An aspartate sits in an exposed loop of this target, just past the end of a strand, and the starting antibody reached it from both chains. The target was ZapA, a bacterial cell division protein that helps organize the FtsZ ring, here from an unclassified member of the Bacillota. The binder was an antibody Fv, a heavy-chain and a light-chain variable domain. Every structure and every binding outcome described here was computed by a model; none was measured.

Target sequence: MAAGPIPHDRVEGSGGLVKDSSRVSALIMGEEYVIRGDAPGEYIEDLARDLNSRMQKLSEANPRLSLNQMAVLSALNLADELSSCRRRCADLLRLLEQV

Starting binder, heavy chain and light chain: VH: EVQLVESGGGLVQPGGSLRLSCATSGYNFNEYSIHWMRQAPGKGLEWVAGINPVILYISHNQRFMDRFTISVDKSTSTAYMQMNSLRAEDTAVYYCARSPLIYLDGVPGESDVWGQGTLVTVSS VL: DIQMTQSPSSLSASVGDRVTITCRASQDIDGDLNWYQQKPGKAPKLLIYYADNLESGVPSRFSGSGSGTDYTLTISSLQPEDFATYYCQQKLKMRFTFGQGTKVEIK

Predicted complex (target, then binder):
């Protein structure tokens, strides 16, 4: 929310963008999902692409994984990354308070 | 149970300021946006602003951009709206609501939840 | 911003009547529209989301339909508790706009 008077809700209907920018059609492990939300369409596209990449890497590392197993492992990996980020943030804040 | 509770409303003189709070509980704060709406006495609903607490993306109604600022505190699962330079026309009940941040099209059960509202009266 | 126009602004009806309220968007909103019921002194209650999905706990006499710019809320058989004001709301691009409301009154 910098000094700009209008949030950027004018994502153009140009080619390469999902219609109305708040609705994204994405392929995740070969299945199509329509994803919506309170975020720019490009952000949603990036989330879907990242998830697909994570699941694809799991499949390449262990071809015996089922789709459910890939999804659960991807979620656990994301949860672990999140927990690590939270701990690092907490540690940095403590260091800043200690001078 | 999902709850949103607004507070901080009250009587204020024109030109004054108020800070509204929206305390949330019963759900993962980072899975939903928070939106502020208002309703003047006898009038319809009007959207004020919304915030995605994960990426701190804010959408504003242009009518209020220069006077109202919204924010979140993830550690307390609370959203805020700072209202400055208040005018008589800002007299209204103010509501917060959560809306799904990201959802799949056609998936049932992803609905908005509103608070009960807090009254702001701007009067000399 | 996307303008939402409701019709009618008010209506009078009897218990058992079929009631239809329309909402027109100034541009295509691709079904991203909610319907709310509001009684005096209460917060709005969500009835229908994404044009035609019934919110949990809402009676089946309520239904939504429409696409593009034109949307309809239907109450198949009006009940005493349905006398209220109804609002449509579009949610496109994280910018909400509401219709002006339709007051449903006892005839």
């Amino acid at each position: 929310m910098a000094a700009g008077p209008i949030p950027h809700d004018r994502v153009e209907g140009s080619g390469g963008l999902v219609k109305d920018s708040s609705r994204v059609s994405a392929l995740i492990m070969g299945e199509e999902y329509v994803i919506r939300g309170d975020a720019p369409g490009e952000y949603i596209e990036d989330l879907a692409r990242d998830l697909n990449s994570r699941m694809q890497k799991l499949s390449e590392a262990n071809p015996r994984l089922s789709l459910n197993q890939m999804a659960v492992l991807s979620a656990l990996n994301l949860a672990d990354e999140l927990s690590s980020c939270r701990r690092r943030c907490a540690d940095l804040l403590r260091l800043l308070e200690q001078v | 149970e999902v709850q949103l509770v607004e507070s901080g409303g009250g009587l204020v003189q024109p030109g004054g300021s108020l800070r509204l709070s929206c305390a949330t509980s019963g759900y993962n704060f980072n899975e939903y946006s928070i939106h502020w709406m208002r309703q003047a006495p006898g009038k319809g609903l009007e959207w004020v602003a919304g915030i995605n607490p994960v990426i701190l993306y804010i959408s504003h109604n242009q009518r209020f951009m220069d006077r109202f600022t919204i924010s979140v505190d993830k550690s307390t699962s609370t959203a805020y709206m700072q209202m400055n330079s208040l005018r008589a026309e800002d007299t209204a009940v103010y509501y917060c609501a959560r809306s799904p941040l990201i959802y799949l099209d056609g998936v049932p059960g992803e609905s908005d939840v509103w608070g009960q509202g807090t009254l702001v009266t701007v009067s000399s | 911003d996307i303008q939402m126009t409701q019709s009618p602004s008010s209506l009078s009806a009897s218990v058992g009547d079929r009631v239809t309220i329309t909402c027109r968007a100034s541009q295509d909103i691709d079904g991203d529209l909610n319907w709310y019921q509001q009684k005096p002194g209460k917060a709005p209650k969500l009835l229908i989301y994404y044009a035609d999905n019934l919110e949990s706990g809402v009676p089946s006499r309520f239904s939504g339909s429409g696409s593009g710019t034109d949307y309809t809320l239907t109450i198949s058989s009006l009940q005493p508790e349905d006398f209220a004001t109804y609002y449509c709301q579009q949610k496109l691009k994280m910018r909400f706009t509401f219709g002006q409301g339709t007051k449903v009154e006892i005839k």

Numbering ran sequentially along each chain, so it does not match the standard antibody schemes. The aspartate was target D38. In the starting model, heavy-chain S33, H35 and N52 hydrogen-bonded to it, L101 paired with it backbone to backbone, and light-chain M94 packed against it. Next door, target strand residues R23, Y33, V34, I35 and R36 met the heavy-chain CDR-H3, where D105 formed salt bridges with both arginines. Heavy-chain CDR-H2 covered target P40 and Y43, and light-chain K93 lay against target D20.

The first mutant combined heavy-chain V54R in CDR-H2, heavy-chain I102T in CDR-H3 and light-chain L92W in CDR-L3. V54 had brushed target Y43, I102 had lightly touched I35, R36, G37 and L47, and L92 had grazed D20 and S22. Versus the baseline, V54R/I102T/L92W was predicted to bind far worse, so the starting design remained the baseline. The model gave no trustworthy placement for the new side chains. A bulky charge, a loss of hydrophobic surface and a large ring arrived together, and any of them might have been to blame.

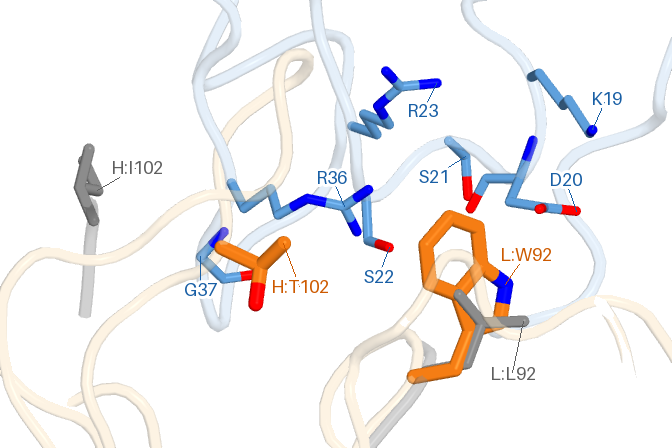
Heavy-chain I102T and light-chain L92W laid onto the earlier pose, with old side chains gray, new ones orange and target residues, including D20, R23, R36 and G37, blue. Dashes in these pictures mark polar contacts in a single prediction; only those that persist from model to model count as bonds in the text.

Light-chain L92M was then tried alone, at the same CDR-L3 position that had grazed target D20 and S22. The L92M change seemed, by prediction, to do nothing, and the baseline stood. M92 made only a light contact, now with target R36. Leucine and methionine are both hydrophobic and of similar size, which probably explains the small effect.

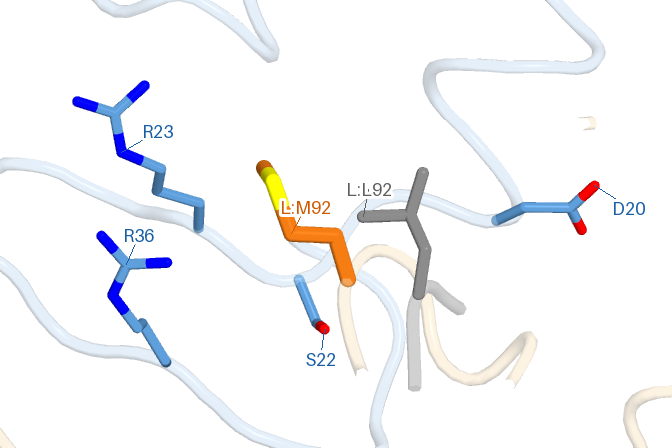
Light-chain L92M beside target residues D20, S22, R23 and R36.

The next mutant paired heavy-chain I58L with heavy-chain D105I. I58, in CDR-H2, had no lasting contact with the target, whereas D105 held its salt bridges to target R23 and R36, paired with the V34 backbone and packed on V34 and R36. Incorporating I58L/D105I was predicted to leave affinity about the same, and neither substitution was kept. I105 lost the salt bridges but kept the backbone pairing and the packing. The pose also shifted: I55 gained target A39, Y57 gained D38 and light-chain L92 gained R36, while light-chain Y50 lost its hydrogen bond to R36. These new contacts may have offset the lost charge pairing.

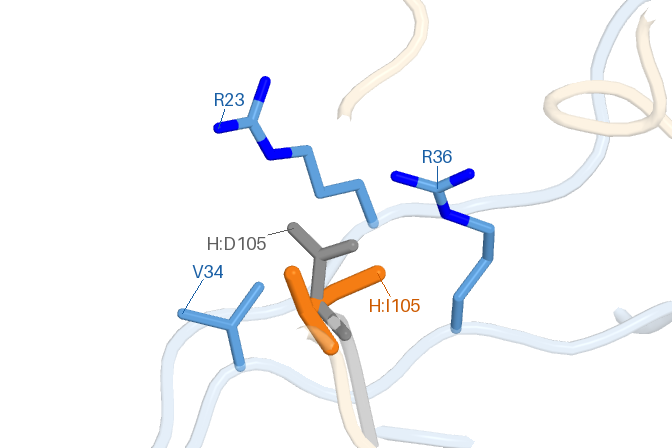
Heavy-chain D105I beside target residues R23, V34 and R36.

Three substitutions came next: heavy-chain I102R and L104F in CDR-H3, and light-chain F96E in CDR-L3. I102 touched target I35, R36, G37 and L47 lightly, L104 packed on Y33 and I35, and F96 had no steady contact. Change: I102R/L104F/F96E. Predicted effect on the binder's hold on the target: much looser. The baseline did not move, and no contacts could be read with confidence. An arginine at 102 would sit near target R36, so like charges may have contributed, though the trio cannot be separated.

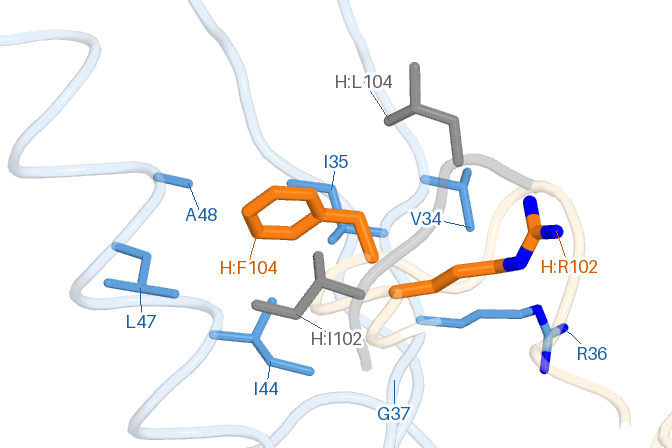
Heavy-chain I102R and L104F laid onto the earlier pose, near target residues I35, R36, G37, I44 and L47.

Heavy-chain Y57E was a single substitution in CDR-H2, where the tyrosine packed on target P40. For the Y57E variant, the interface with the target was predicted to bind worse, and Y57 stayed. The glutamate had no reliable modelled position. It gave up a broad aromatic surface for a smaller, charged group, a poor match for a proline.

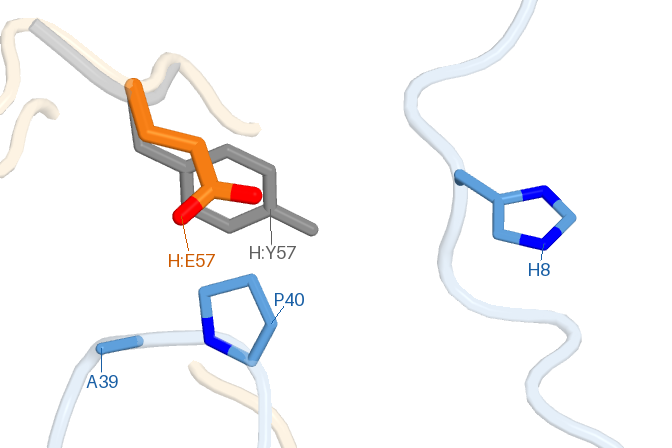
Heavy-chain Y57E laid onto the earlier pose, near target residues H8, A39 and P40.

Heavy-chain S33Q in CDR-H1 was combined with heavy-chain S99F in CDR-H3. S33 hydrogen-bonded to target D38 and packed on it, and S99 touched the same aspartate lightly. The predicted interface of S33Q/S99F was likely far worse than that of the baseline, which was retained. Neither new side chain was placed dependably. Both are much larger than serine, so crowding around D38 is a fair suspicion, with the blame unassigned.

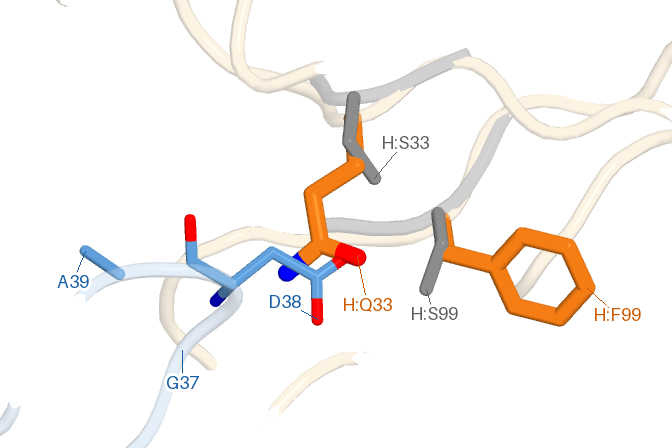
Heavy-chain S33Q and S99F laid onto the earlier pose, around target residues G37, D38 and A39.

Another triple mutant carried heavy-chain Y57L, P100K and Y103M. Y57 packed on target P40, P100 only skimmed D38, and Y103, in CDR-H3, paired with the backbone of R36 and packed on R36 and G37. Versus the baseline, Y57L/P100K/Y103M was predicted to bind far worse, and nothing was carried forward. The model offered no dependable contacts. Two aromatic side chains were lost at once, a plausible cause, but P100K changed as well.

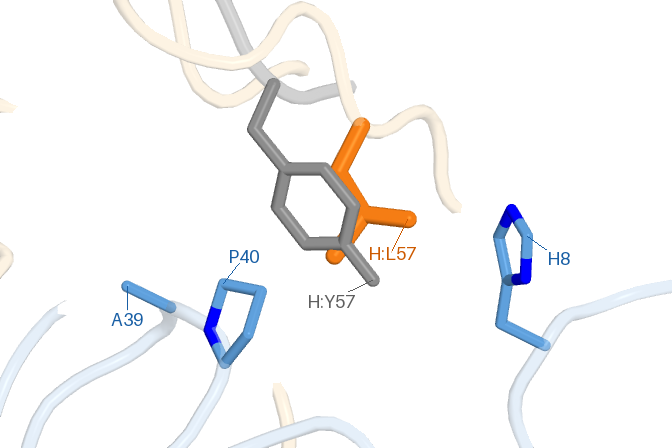
Heavy-chain Y57L near target residues H8, A39 and P40.

The following mutant joined heavy-chain L101A and Y103W with light-chain L92I. L101 paired with target D38 through its backbone, Y103 held R36 and G37 as before, and L92 grazed D20 and S22. The L101A/Y103W/L92I change seemed, by prediction, to help, and all three substitutions became part of the baseline. A101 and W103 reproduced the contacts of the residues they replaced, while light-chain I92 now packed on target R36. The pose shifted, so that I55 gained A39 and Y57 gained D38, at the cost of the Y50 hydrogen bond to R36. The larger aromatic ring at 103 may have helped, but the trial did not isolate it.

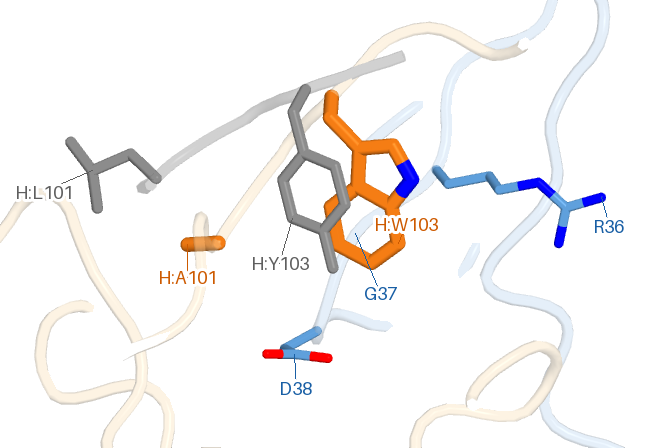
Heavy-chain L101A and Y103W beside target residues R36, G37 and D38.

Light-chain K93Q was tested alone in CDR-L3. In the shifted pose, K93 no longer had a steady contact with the target. Incorporating K93Q was predicted to boost affinity, and Q93 joined the baseline. Q93 packed on target D20, and neighboring M94 also packed there and gained a hydrogen bond to D20 from its backbone. A neutral, polar side chain apparently settled better here than the longer, charged lysine, even with an acidic residue opposite.

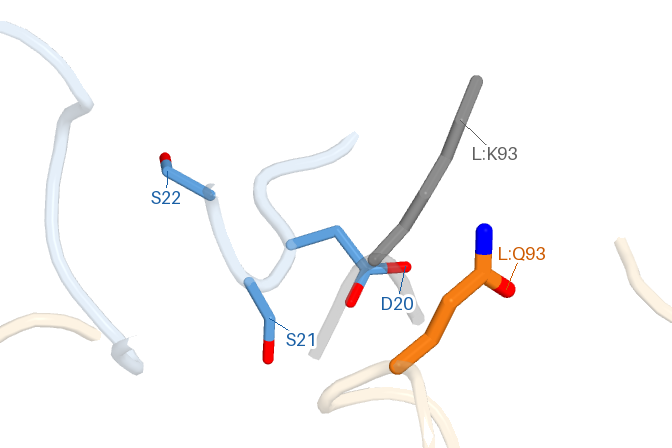
Light-chain K93Q beside target residues D20, S21 and S22.

Heavy-chain I102L and L104F were then made together in CDR-H3. I102 still touched target I35, R36, G37 and L47 only lightly, and L104 packed on Y33 and I35. Change: I102L/L104F. Predicted effect on the binder's hold on the target: tighter. Both substitutions entered the baseline. L102 now packed on target I44, and F104 kept Y33 and I35. Added hydrophobic contact is the likely reason, with the credit shared between them.

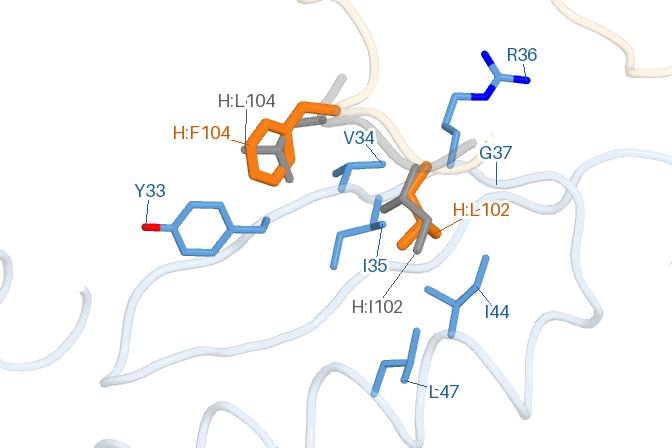
Heavy-chain I102L and L104F among target residues Y33, I35, R36, I44 and L47.

Heavy-chain I55L and Y57S were combined with light-chain M94S. By now I55 packed on target A39 and Y43, and Y57 spread over K19, D20, D38, A39 and P40 while hydrogen-bonding to the D20 backbone. M94 packed on D20 and D38, with its own backbone bonded to D20. For the I55L/Y57S/M94S variant, the interface with the target was predicted to bind far worse, and the baseline held. L55 kept its contacts, but S57 and S94 only skimmed D38, and S59 lost its hydrogen bond to the K19 backbone. The small serines probably left much of the surface uncovered.

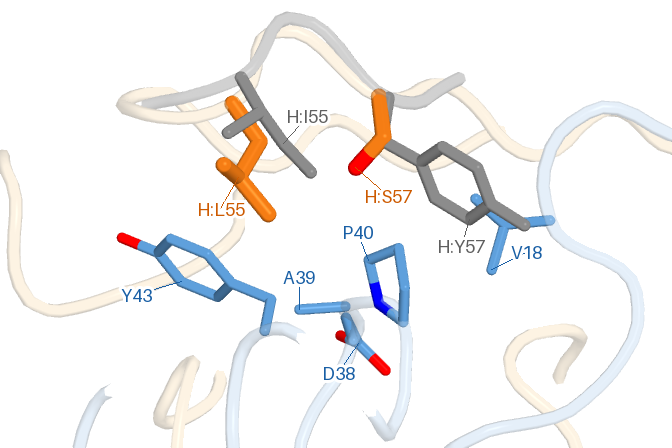
Heavy-chain I55L and Y57S, with the old binder laid onto the new pose, near target residues V18, D38, A39, P40 and Y43.

Heavy-chain S33Y put a single large residue into CDR-H1, where S33 hydrogen-bonded to target D38. The predicted interface of S33Y was likely far worse than that of the baseline, so S33 remained. The tyrosine's contacts could not be modelled reliably. Size is the probable problem, since the bulkier glutamine had also appeared in a failing mutant.

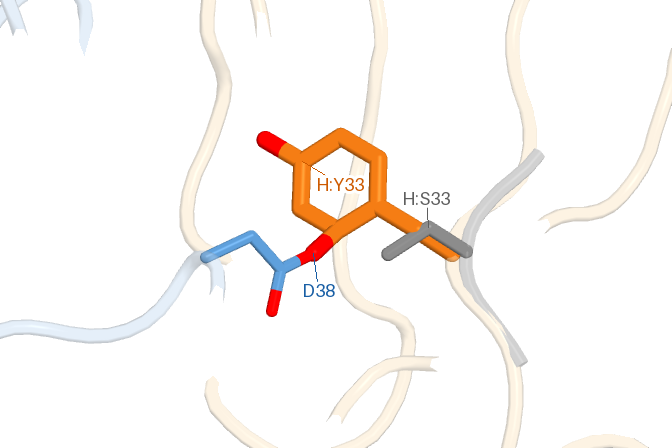
Heavy-chain S33Y beside target residue D38.

Heavy-chain V54R returned, this time with light-chain R95K in CDR-L3. V54 grazed target Y43, and R95 packed on V18 and D20. Versus the baseline, V54R/R95K was predicted to bind far worse, and neither was adopted. R54 still only grazed Y43, and K95 had no steady contact. Elsewhere, L102 gained I35 and light-chain K91 gained a salt bridge to D38, but Y57 lost K19 and its hydrogen bond to D20, and S59 lost K19. The gains evidently did not compensate, and the pair does not show which substitution did the harm.

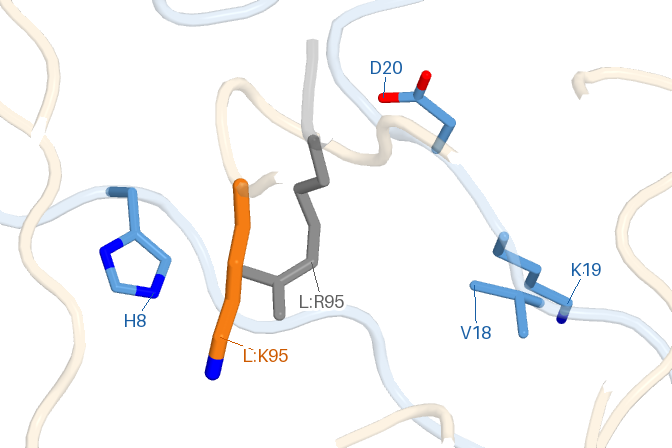
Light-chain R95K beside target residues H8, V18, K19 and D20.

Heavy-chain I58F was paired with light-chain R95S. In the current pose I58 packed on target P5, and R95 on V18 and D20. The I58F/R95S change seemed, by prediction, to do next to nothing, so the baseline was unchanged. F58 kept P5, while S95 barely reached D20. One hydrophobic residue had replaced another at 58, and the contacts lost at 95 apparently mattered little in this pairing.

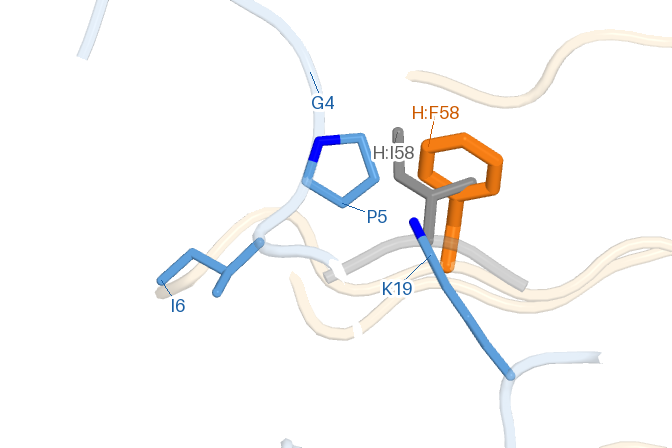
Heavy-chain I58F beside target residues G4, P5, I6 and K19.

The next mutant carried heavy-chain Y57V, I58L and F104L. Y57 had its broad contacts from K19 to P40, I58 packed on target P5, and F104 on Y33 and I35. Incorporating Y57V/I58L/F104L was predicted to reduce affinity greatly, and none was kept. V57 retained only P40, L58 lost P5, and L104 held its contacts. S33, H35 and light-chain D30 gained some contacts, but N52, S59 and light-chain I92 lost others. The smaller, nonpolar valine could neither cover the same surface nor replace the hydrogen bond, a likely part of the loss.

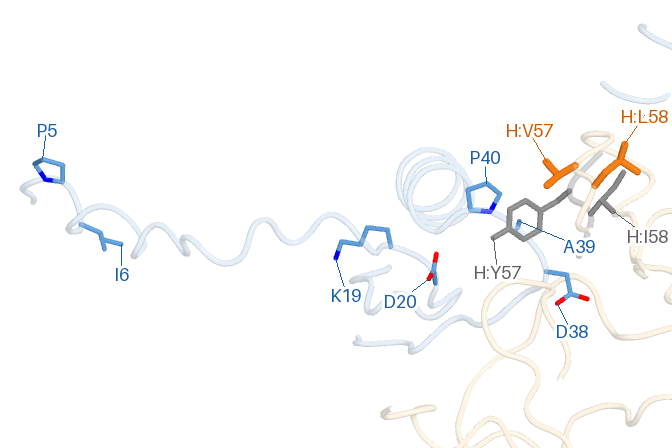
Heavy-chain Y57V and I58L near target residues P5, K19, D20, D38, A39 and P40.

The overall best was therefore the mutant with heavy-chain L101A/I102L/Y103W/L104F and light-chain L92I/K93Q. It was predicted to bind far better than the starting design, through a confidently modelled interface.

Final binder, heavy chain and light chain: VH: EVQLVESGGGLVQPGGSLRLSCATSGYNFNEYSIHWMRQAPGKGLEWVAGINPVILYISHNQRFMDRFTISVDKSTSTAYMQMNSLRAEDTAVYYCARSPALWFDGVPGESDVWGQGTLVTVSS VL: DIQMTQSPSSLSASVGDRVTITCRASQDIDGDLNWYQQKPGKAPKLLIYYADNLESGVPSRFSGSGSGTDYTLTISSLQPEDFATYYCQQKIQMRFTFGQGTKVEIK

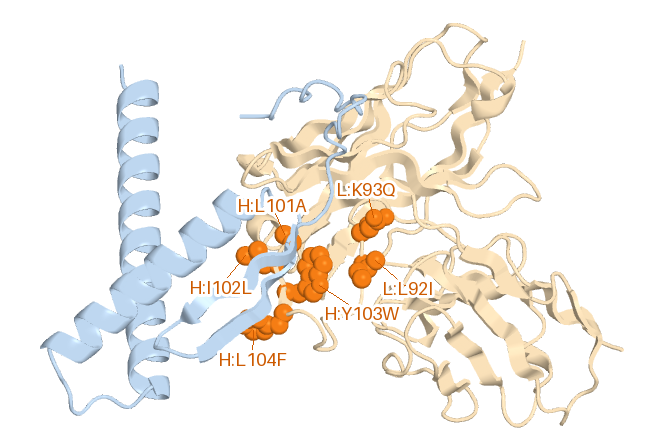
The whole final complex, with the target pale blue, the binder pale orange and the side chains that differ from the start shown as orange spheres.

For this target, the predictions favored a large aromatic residue with hydrogen-bonding ability at heavy-chain 57, over the loop from K19 to P40. Glutamate alone weakened the predicted binding there, and leucine, serine and valine each appeared in far weaker combinations. At heavy-chain 33, facing D38, they favored a small polar serine: tyrosine alone was heavily penalized, and glutamine fell in a failing pair.

In CDR-H3, the predictions favored hydrophobic residues at 102 and 104 against I44, Y33 and I35, and tryptophan at 103 over R36 and G37. Those gains came in combinations, so the individual shares remain open. Threonine and arginine at 102 appeared only in failing mutants. The acid at 105 matched two target arginines, yet isoleucine was tolerated alongside I58L, so its salt bridges may not be essential.

On the light chain, glutamine at 93 was the clearest single gain, lying against D20. Position 92 accepted methionine and, in a successful trio, isoleucine, while position 95 seemed forgiving of serine. Arginine at heavy-chain 54 is best avoided, having appeared in two much weaker mutants, though never alone. In short, the predictions favored broad aromatic and hydrophobic cover on the strand and the proline-containing loop, a small polar residue at D38, and caution with added bulk or charge.